# Designing a minibinder against an ATP-cone domain

The target is an ATP-cone domain-containing protein from unclassified Candidatus Hadarchaeia.

Target sequence: MEIRVVKKSGESELFQKEKIVKACIGAGASPEVAQKIADDVAKTVRDQIPTSEIRTAVLERLRAENPALEATYLEHEKAKKKE

Starting binder: SLEEYVEALEAAAESGDKEAIKRAQTDLVLNTDSAPPRTTRRIIRILARAGMLSRRQTRRAERKVGKFMEVMFALLFIIFNQ

This is the structural model for those sequences.
């Protein structure tokens, strides 16, 4: 069964654990930490999960690893939205 | 483009600077989603020639050239544990 996630807009898309891995690496996490966070978050998802819930779960784990990782994630996220 | 990232990795590998190799592979992973098996194999061989992969690691990665992102994450993990 494929899990879909729901954006604020109401639009849905396929859940992709790889996006979490890339986001964590981009925030400065080691590949090992990035994969672990992605694996752990993937265990908690359910069909139609809001993307905001996934975001919160990833940020919590990044902060627990190193608060600088959470800060970098947020900076990257803001830069992307300015496009 | 994919080719520009691969060329940057090759240049870093030729320099022998492990930190440059890590940066170039990270950039490649972050900015690419797919590549043909031929290009995936080229990336594997660049890192192997630079001494970043054992023969066993090289063979294992080459068996998976159809799974670009899986290989890219595996290679990144290996080079960061150098």
């Amino acid at each position: 069964m494929e899990i879909r996630v729901v954006k604020k807009s109401g639009e849905s898309e396929l859940f992709q654990k790889e996006k979490i891995v890339k986001a964590c690496i981009g925030a400065g996490a080691s590949p090992e930490v990035a994969q672990k966070i992605a694996d752990d978050v993937a265990k908690t998802v359910r069909d139609q999960i809001p993307t905001s819930e996934i975001r919160t779960a990833v940020l919590e784990r990044l902060r627990a690893e190193n608060p600088a990782l959470e800060a970098t994630y947020l900076e990257h996220e803001k830069a992307k939205k300015k496009e | 483009s994919l080719e520009e990232y691969v060329e940057a990795l090759e240049a870093a590998a030729e320099s022998g600077d492990k930190e440059a190799i890590k940066r170039a592979q990270t950039d490649l992973v972050l900015n690419t989603d797919s590549a043909p098996p031929r290009t995936t194999r080229r990336i594997i061989r660049i890192l192997a020639r630079a001494g970043m992969l054992s023969r066993r690691q090289t063979r294992r990665a080459e068996r998976k050239v159809g799974k670009f992102m899986e290989v890219m994450f595996a290679l990144l993990f290996i080079i960061f544990n150098q």

Every structure and binding effect described here comes from computer prediction, not from measurement at the bench.

## Beside the target's K22

The first mutant, M69->L, is predicted to make little difference. The binder's M69, on its fifth helix, rests against the target's K22. Leucine keeps that contact and also reaches the target's E18, while the backbone of binder V29 picks up a hydrogen bond to K22. These additions bring no clear gain, so the starting sequence remains the working design.

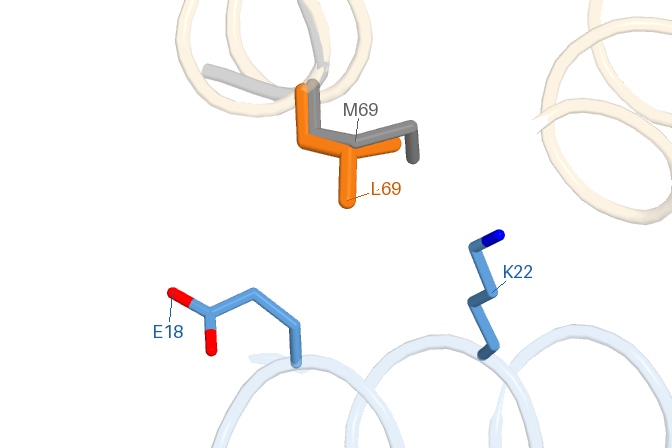
M69->L beside the target's E18 and K22, with the old side chain in gray, the new one in orange and target residues in blue. These views use one predicted model apiece and draw its polar contacts as dashes; the discussion ignores those that don't recur across predictions.

M69->E yields a binder expected to hold the target more loosely, with no reliable placement in the model. Glutamate might seem a natural partner for the target's K22, but it also brings negative charge near E18. Methionine's contact probably relies on the greasy stem of the lysine, which a carboxylate suits poorly.

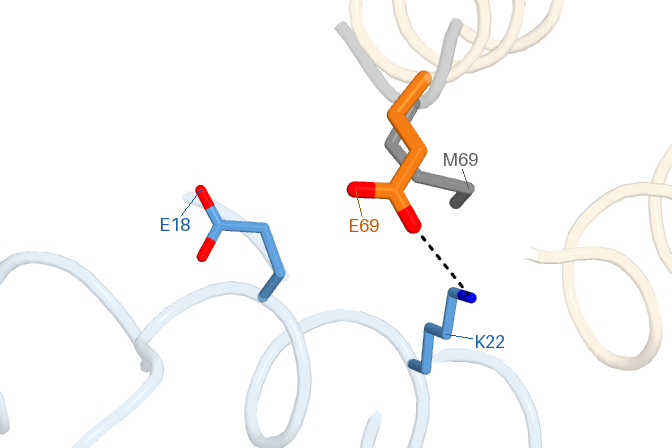
M69->E with the target's E18 and K22.

With V29->E, the prediction is for a far poorer binder. V29, on the binder's second helix, only grazes the target's K22, and the mutant has no trustworthy bound structure. So faint a contact does not explain the loss, though valine may help support the binder's own fold.

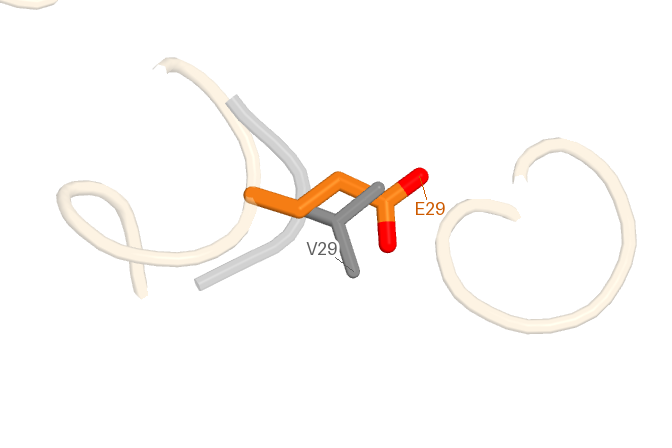
V29->E, with no target residue close enough to be drawn.

## Along the binder's fifth helix and its second-helix neighbors

The computed verdict on L76->F is detrimental. The binder's L76 lies against the target's P31, whose ring offers a small nonpolar surface. Phenylalanine is also hydrophobic, but larger and more rigid. The mutant's placement is uncertain, so a shape mismatch is only an inference.

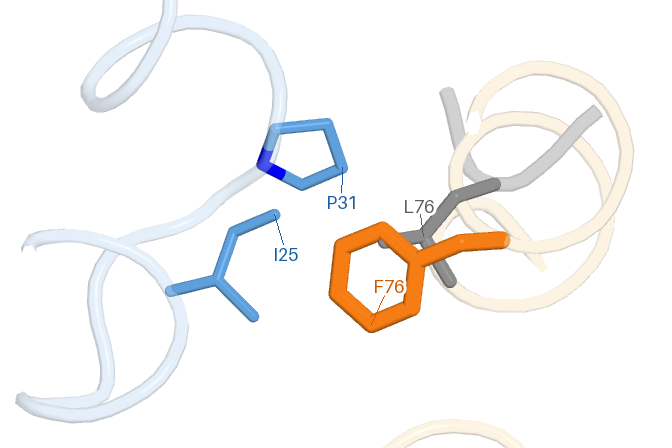
L76->F with the target's I25 and P31.

F73->Y is predicted to loosen binding greatly. The binder's F73 nestles against the target's E18, V21 and K22, where it can cover the valine and the carbon stems of the charged residues. Tyrosine adds just a hydroxyl, yet the model can no longer settle on a complex. The site may have neither room nor a partner for that polar group.

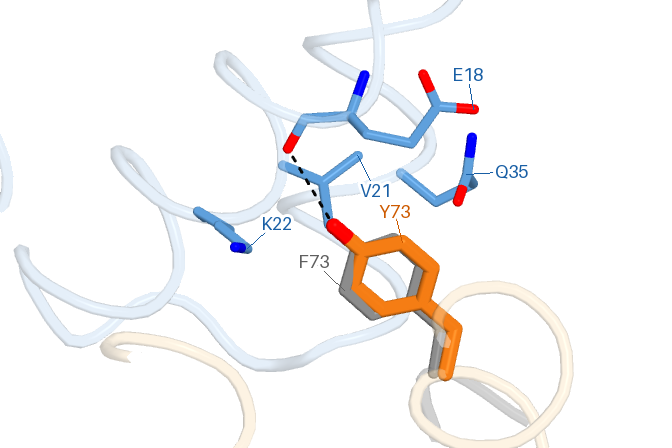
F73->Y with the target's E18, V21, K22 and Q35.

M69->W likely makes a poorer binder, according to the model. Tryptophan replaces a slim, flexible chain with a broad double ring, and no dependable arrangement emerges. Since leucine is tolerated here, the space beside the target's K22 seems to suit a nonpolar side chain of moderate size.

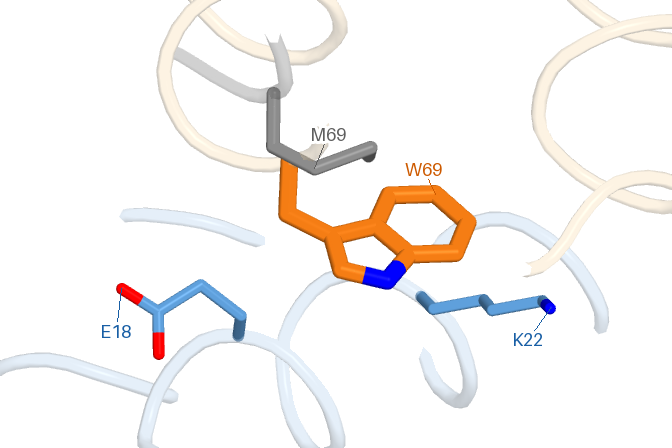
M69->W with the target's E18 and K22.

The double mutant D33->F + F80->L comes out strongly detrimental in the prediction. The binder's D33, in a loop after the second helix, forms a salt bridge with the target's K22 that phenylalanine cannot make. At the other end of the interface, leucine shrinks the side chain that meets the target's P31. The mutant cannot be placed reliably, and either substitution could be responsible.

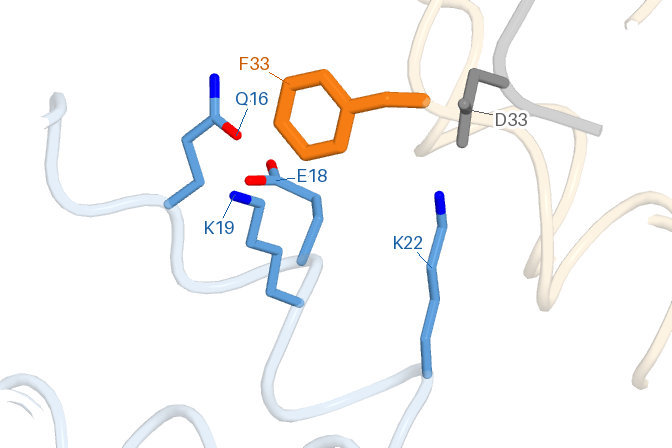
D33->F with the target's Q16, E18, K19 and K22.

M69->R + L76->T yields a much looser binder in the model, again without a credible complex. Arginine puts positive charge beside the target's K22, while threonine offers the target's P31 less nonpolar surface than leucine does. Both are plausible costs, and this mutant cannot separate them.

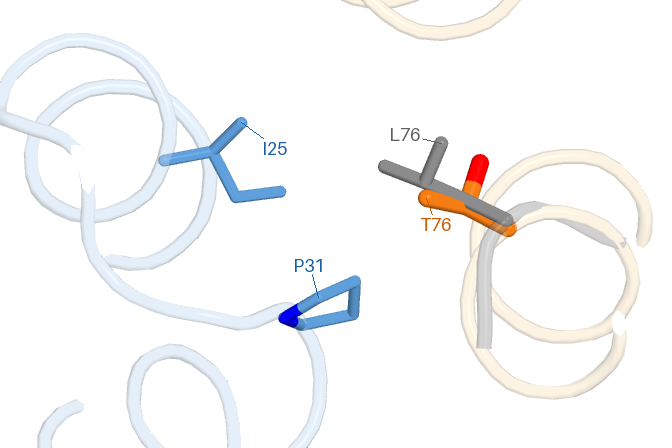
L76->T with the target's I25 and P31, the mutant laid onto the earlier design's pose.

## Around the target's P31 and E32

F77->N is predicted to improve binding, and it becomes the working design. The binder's F77, on the fifth helix, presses against the target's E32, whereas asparagine only brushes P31 and E32. Less contact is better in this case, perhaps because an oily ring is a poor neighbor for a glutamate that prefers to stay hydrated.

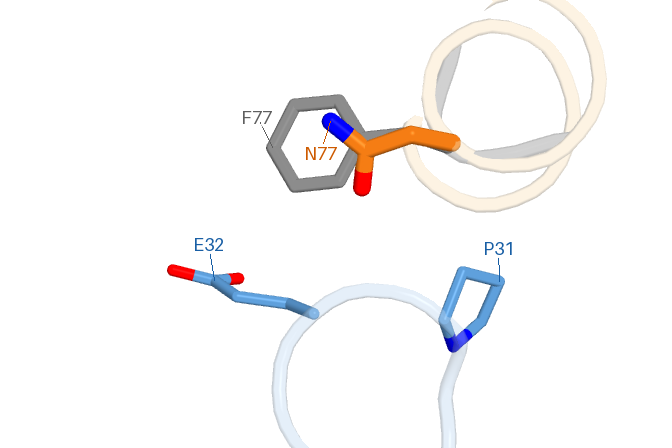
F77->N with the target's P31 and E32.

The modelled verdict on I46->R + N77->R is beneficial, and both substitutions carry forward. Binder position 46, on the third helix, makes no lasting contact with the target as either residue. At 77, the long arginine lies along the target's P31, E32 and Q35 and hydrogen-bonds to Q35. Its positive charge should also suit E32, although no salt bridge is seen. These contacts make R77 the more obvious explanation, but the two substitutions are never tested apart.

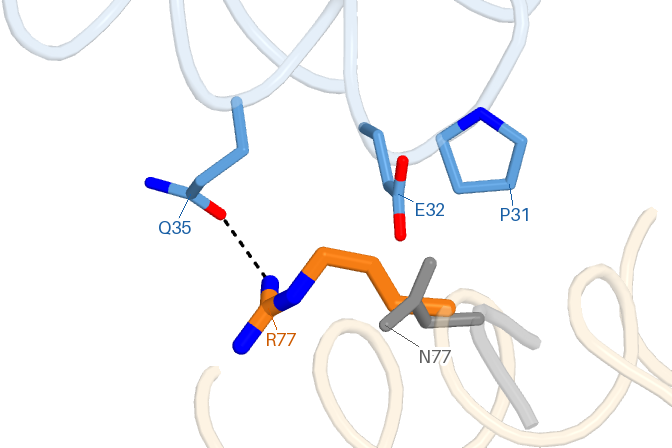
N77->R with the target's P31, E32 and Q35.

L76->F, applied to this new working design, yields much weaker predicted binding. The ring keeps contact with the target's P31 and adds I25. Binder F73 also gains I25, and binder F80 reaches the target's S30. However, the binder's R77 loses both its packing and its hydrogen bond with Q35. The larger ring appears to shift how the helix sits, and the new contacts do not make up for it.

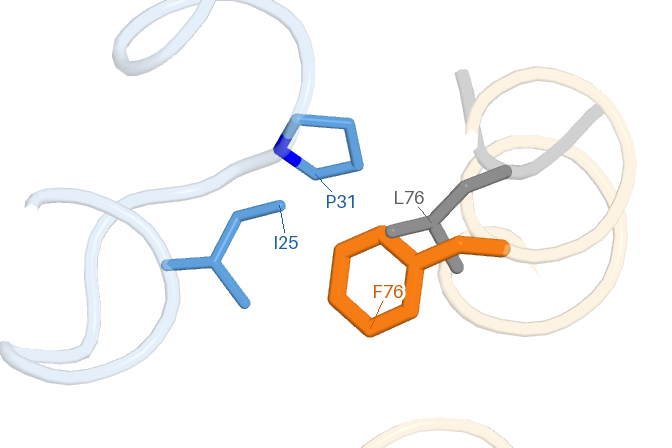
L76->F with the target's I25 and P31.

## The patch formed by the target's E18, K22 and I25

M69->L, made alongside R46 and R77, now likely gives a better binder in the model, and it joins the working design. As before, leucine meets the target's E18 as well as K22, where methionine meets only K22. The contacts do not explain why the same substitution helps this time. Its value evidently depends on the rest of the binder, so a neutral substitution can deserve a second try.

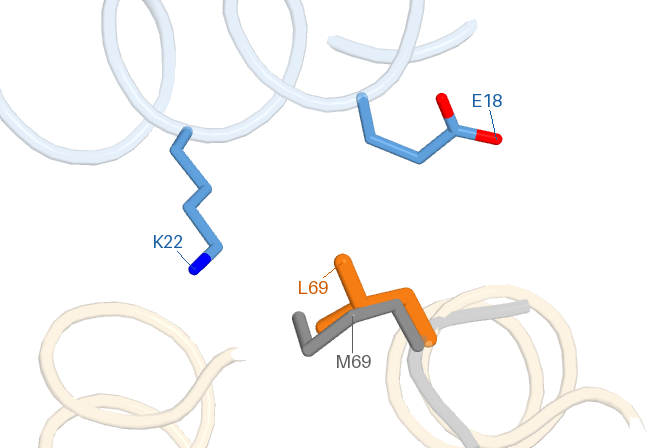
M69->L with the target's E18 and K22.

L30->Y + F73->H is computed to be severely detrimental, leaving the bound arrangement unresolved. The binder's L30, on the second helix, fits against the target's K22, I25 and G26. Glycine has no side chain, so the approach there is probably close and tyrosine may be too bulky. Histidine, meanwhile, makes the ring at 73 smaller and more polar. The blame cannot be divided between them.

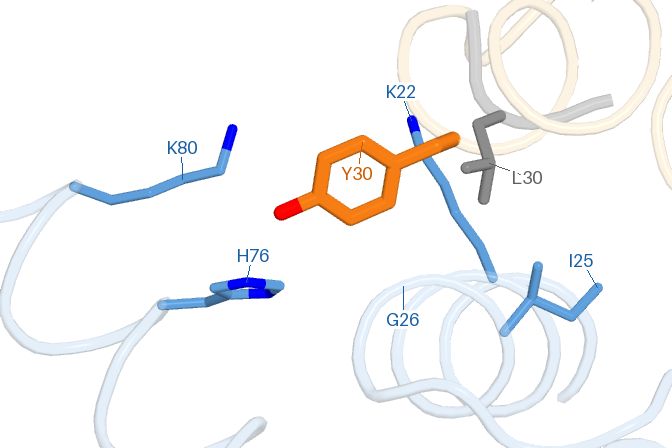
L30->Y with the target's K22, I25, G26, H76 and K80.

## Either side of the target's I25

F80->N yields a binder predicted to be looser than the working design. Both the old and new side chains touch the target's P31, so the contact partner alone does not explain the drop. An aromatic face probably covers a proline ring better than a small amide does. The same swap helps at binder position 77, where the ring faces a glutamate instead.

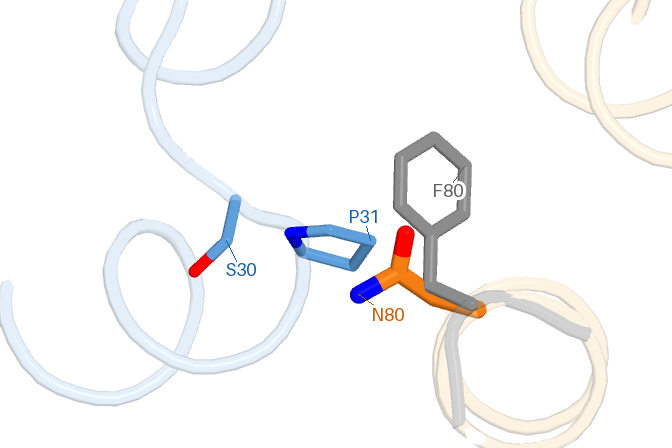
F80->N with the target's S30 and P31.

L30->E likely makes a far poorer binder, and the model finds no convincing way to dock it. The target's K22 is nearby, but leucine also covers I25 and G26. Burying a carboxylate against that uncharged surface would probably cost more than any attraction to the lysine returns.

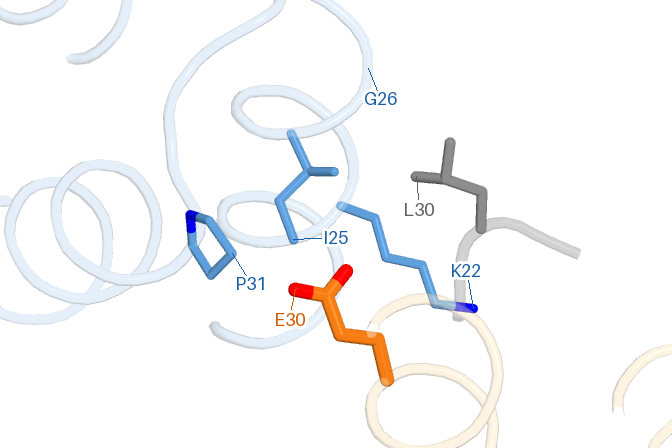
L30->E with the target's K22, I25, G26 and P31, the mutant laid onto the earlier design's pose.

The predicted verdict on F73->N + L76->Y is heavily detrimental. The binder's N73 hydrogen-bonds to the backbone of the target's E18 and still touches V21, but gives up the packing against E18 and K22. Y76 meets the target's I25 and P31. Elsewhere, binder L30 and L69 lose K22, and binder R77 loses E32. The pair seems to unseat the wider interface, which a new hydrogen bond does not offset.

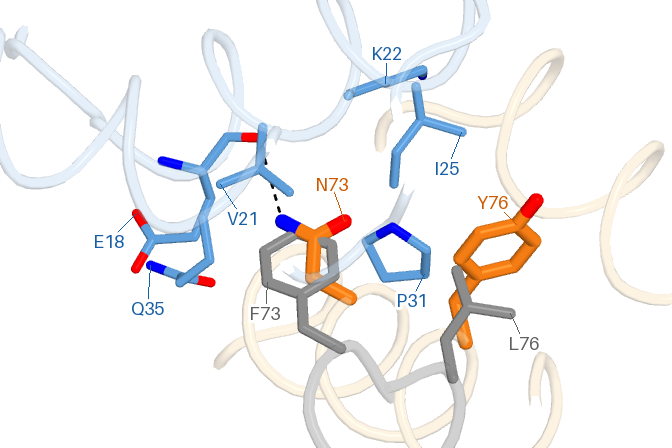
F73->N + L76->Y with the target's E18, V21, K22, I25, P31 and Q35.

F73->D is expected to give far looser binding, with no dependable complex. Aspartate removes the ring that covers the target's V21 and sets a negative charge near E18. Every replacement tried at binder position 73 is more polar than phenylalanine and fares badly, alone or paired, which suggests a need for a fully nonpolar ring.

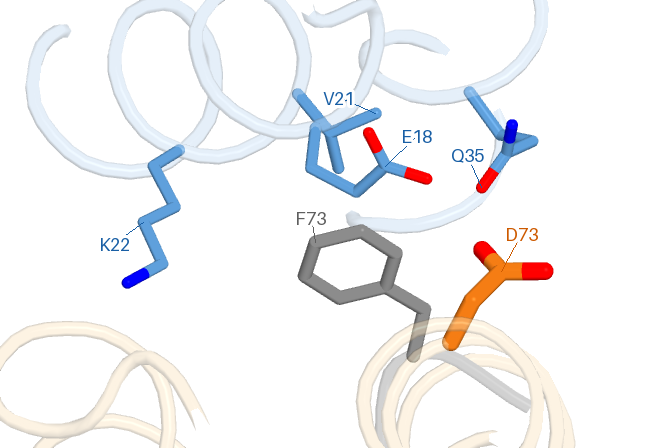
F73->D with the target's E18, V21, K22 and Q35, the mutant laid onto the earlier design's pose.

## What this target wants

The best design carries I46->R + M69->L + F77->R. It is predicted to bind far better than the start, and its interface is modelled with confidence.

Final binder: SLEEYVEALEAAAESGDKEAIKRAQTDLVLNTDSAPPRTTRRIIRRLARAGMLSRRQTRRAERKVGKFLEVMFALLRIIFNQ

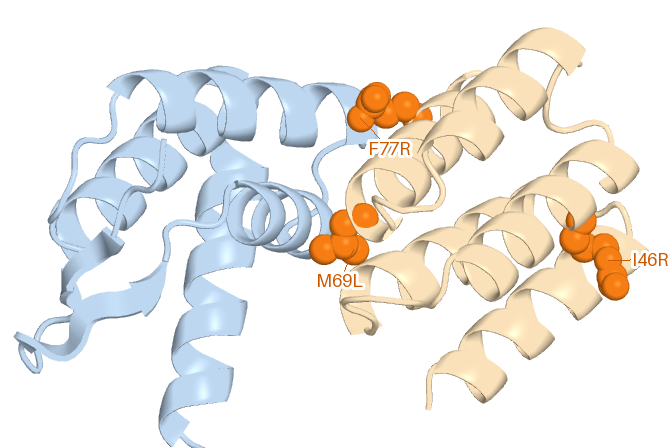
The final complex, with the target in pale blue, the binder in pale orange and the side chains that differ from the start as orange spheres.

The predictions favor a binder that surrounds the target's K22 with two kinds of chemistry. Binder D33 supplies a salt bridge, and the backbones of V29 and T32 supply hydrogen bonds. Nonpolar side chains do the rest: leucine at 30 against the target's K22, I25 and G26, leucine at 69 against E18 and K22, and phenylalanine at 73 against E18, V21 and K22.

At the target's P31, the model prefers leucine at binder position 76 and phenylalanine at 80. Position 77, facing the target's E32 and Q35, does better with a polar side chain. The best design has arginine there, introduced together with R46 away from the interface.

The predictions argue against glutamate at binder positions 29, 30 or 69, despite the nearby lysine, and against bulky rings at 69 or 76. They also disfavor a small polar residue at 80 and any added polarity at 73, even a single hydroxyl.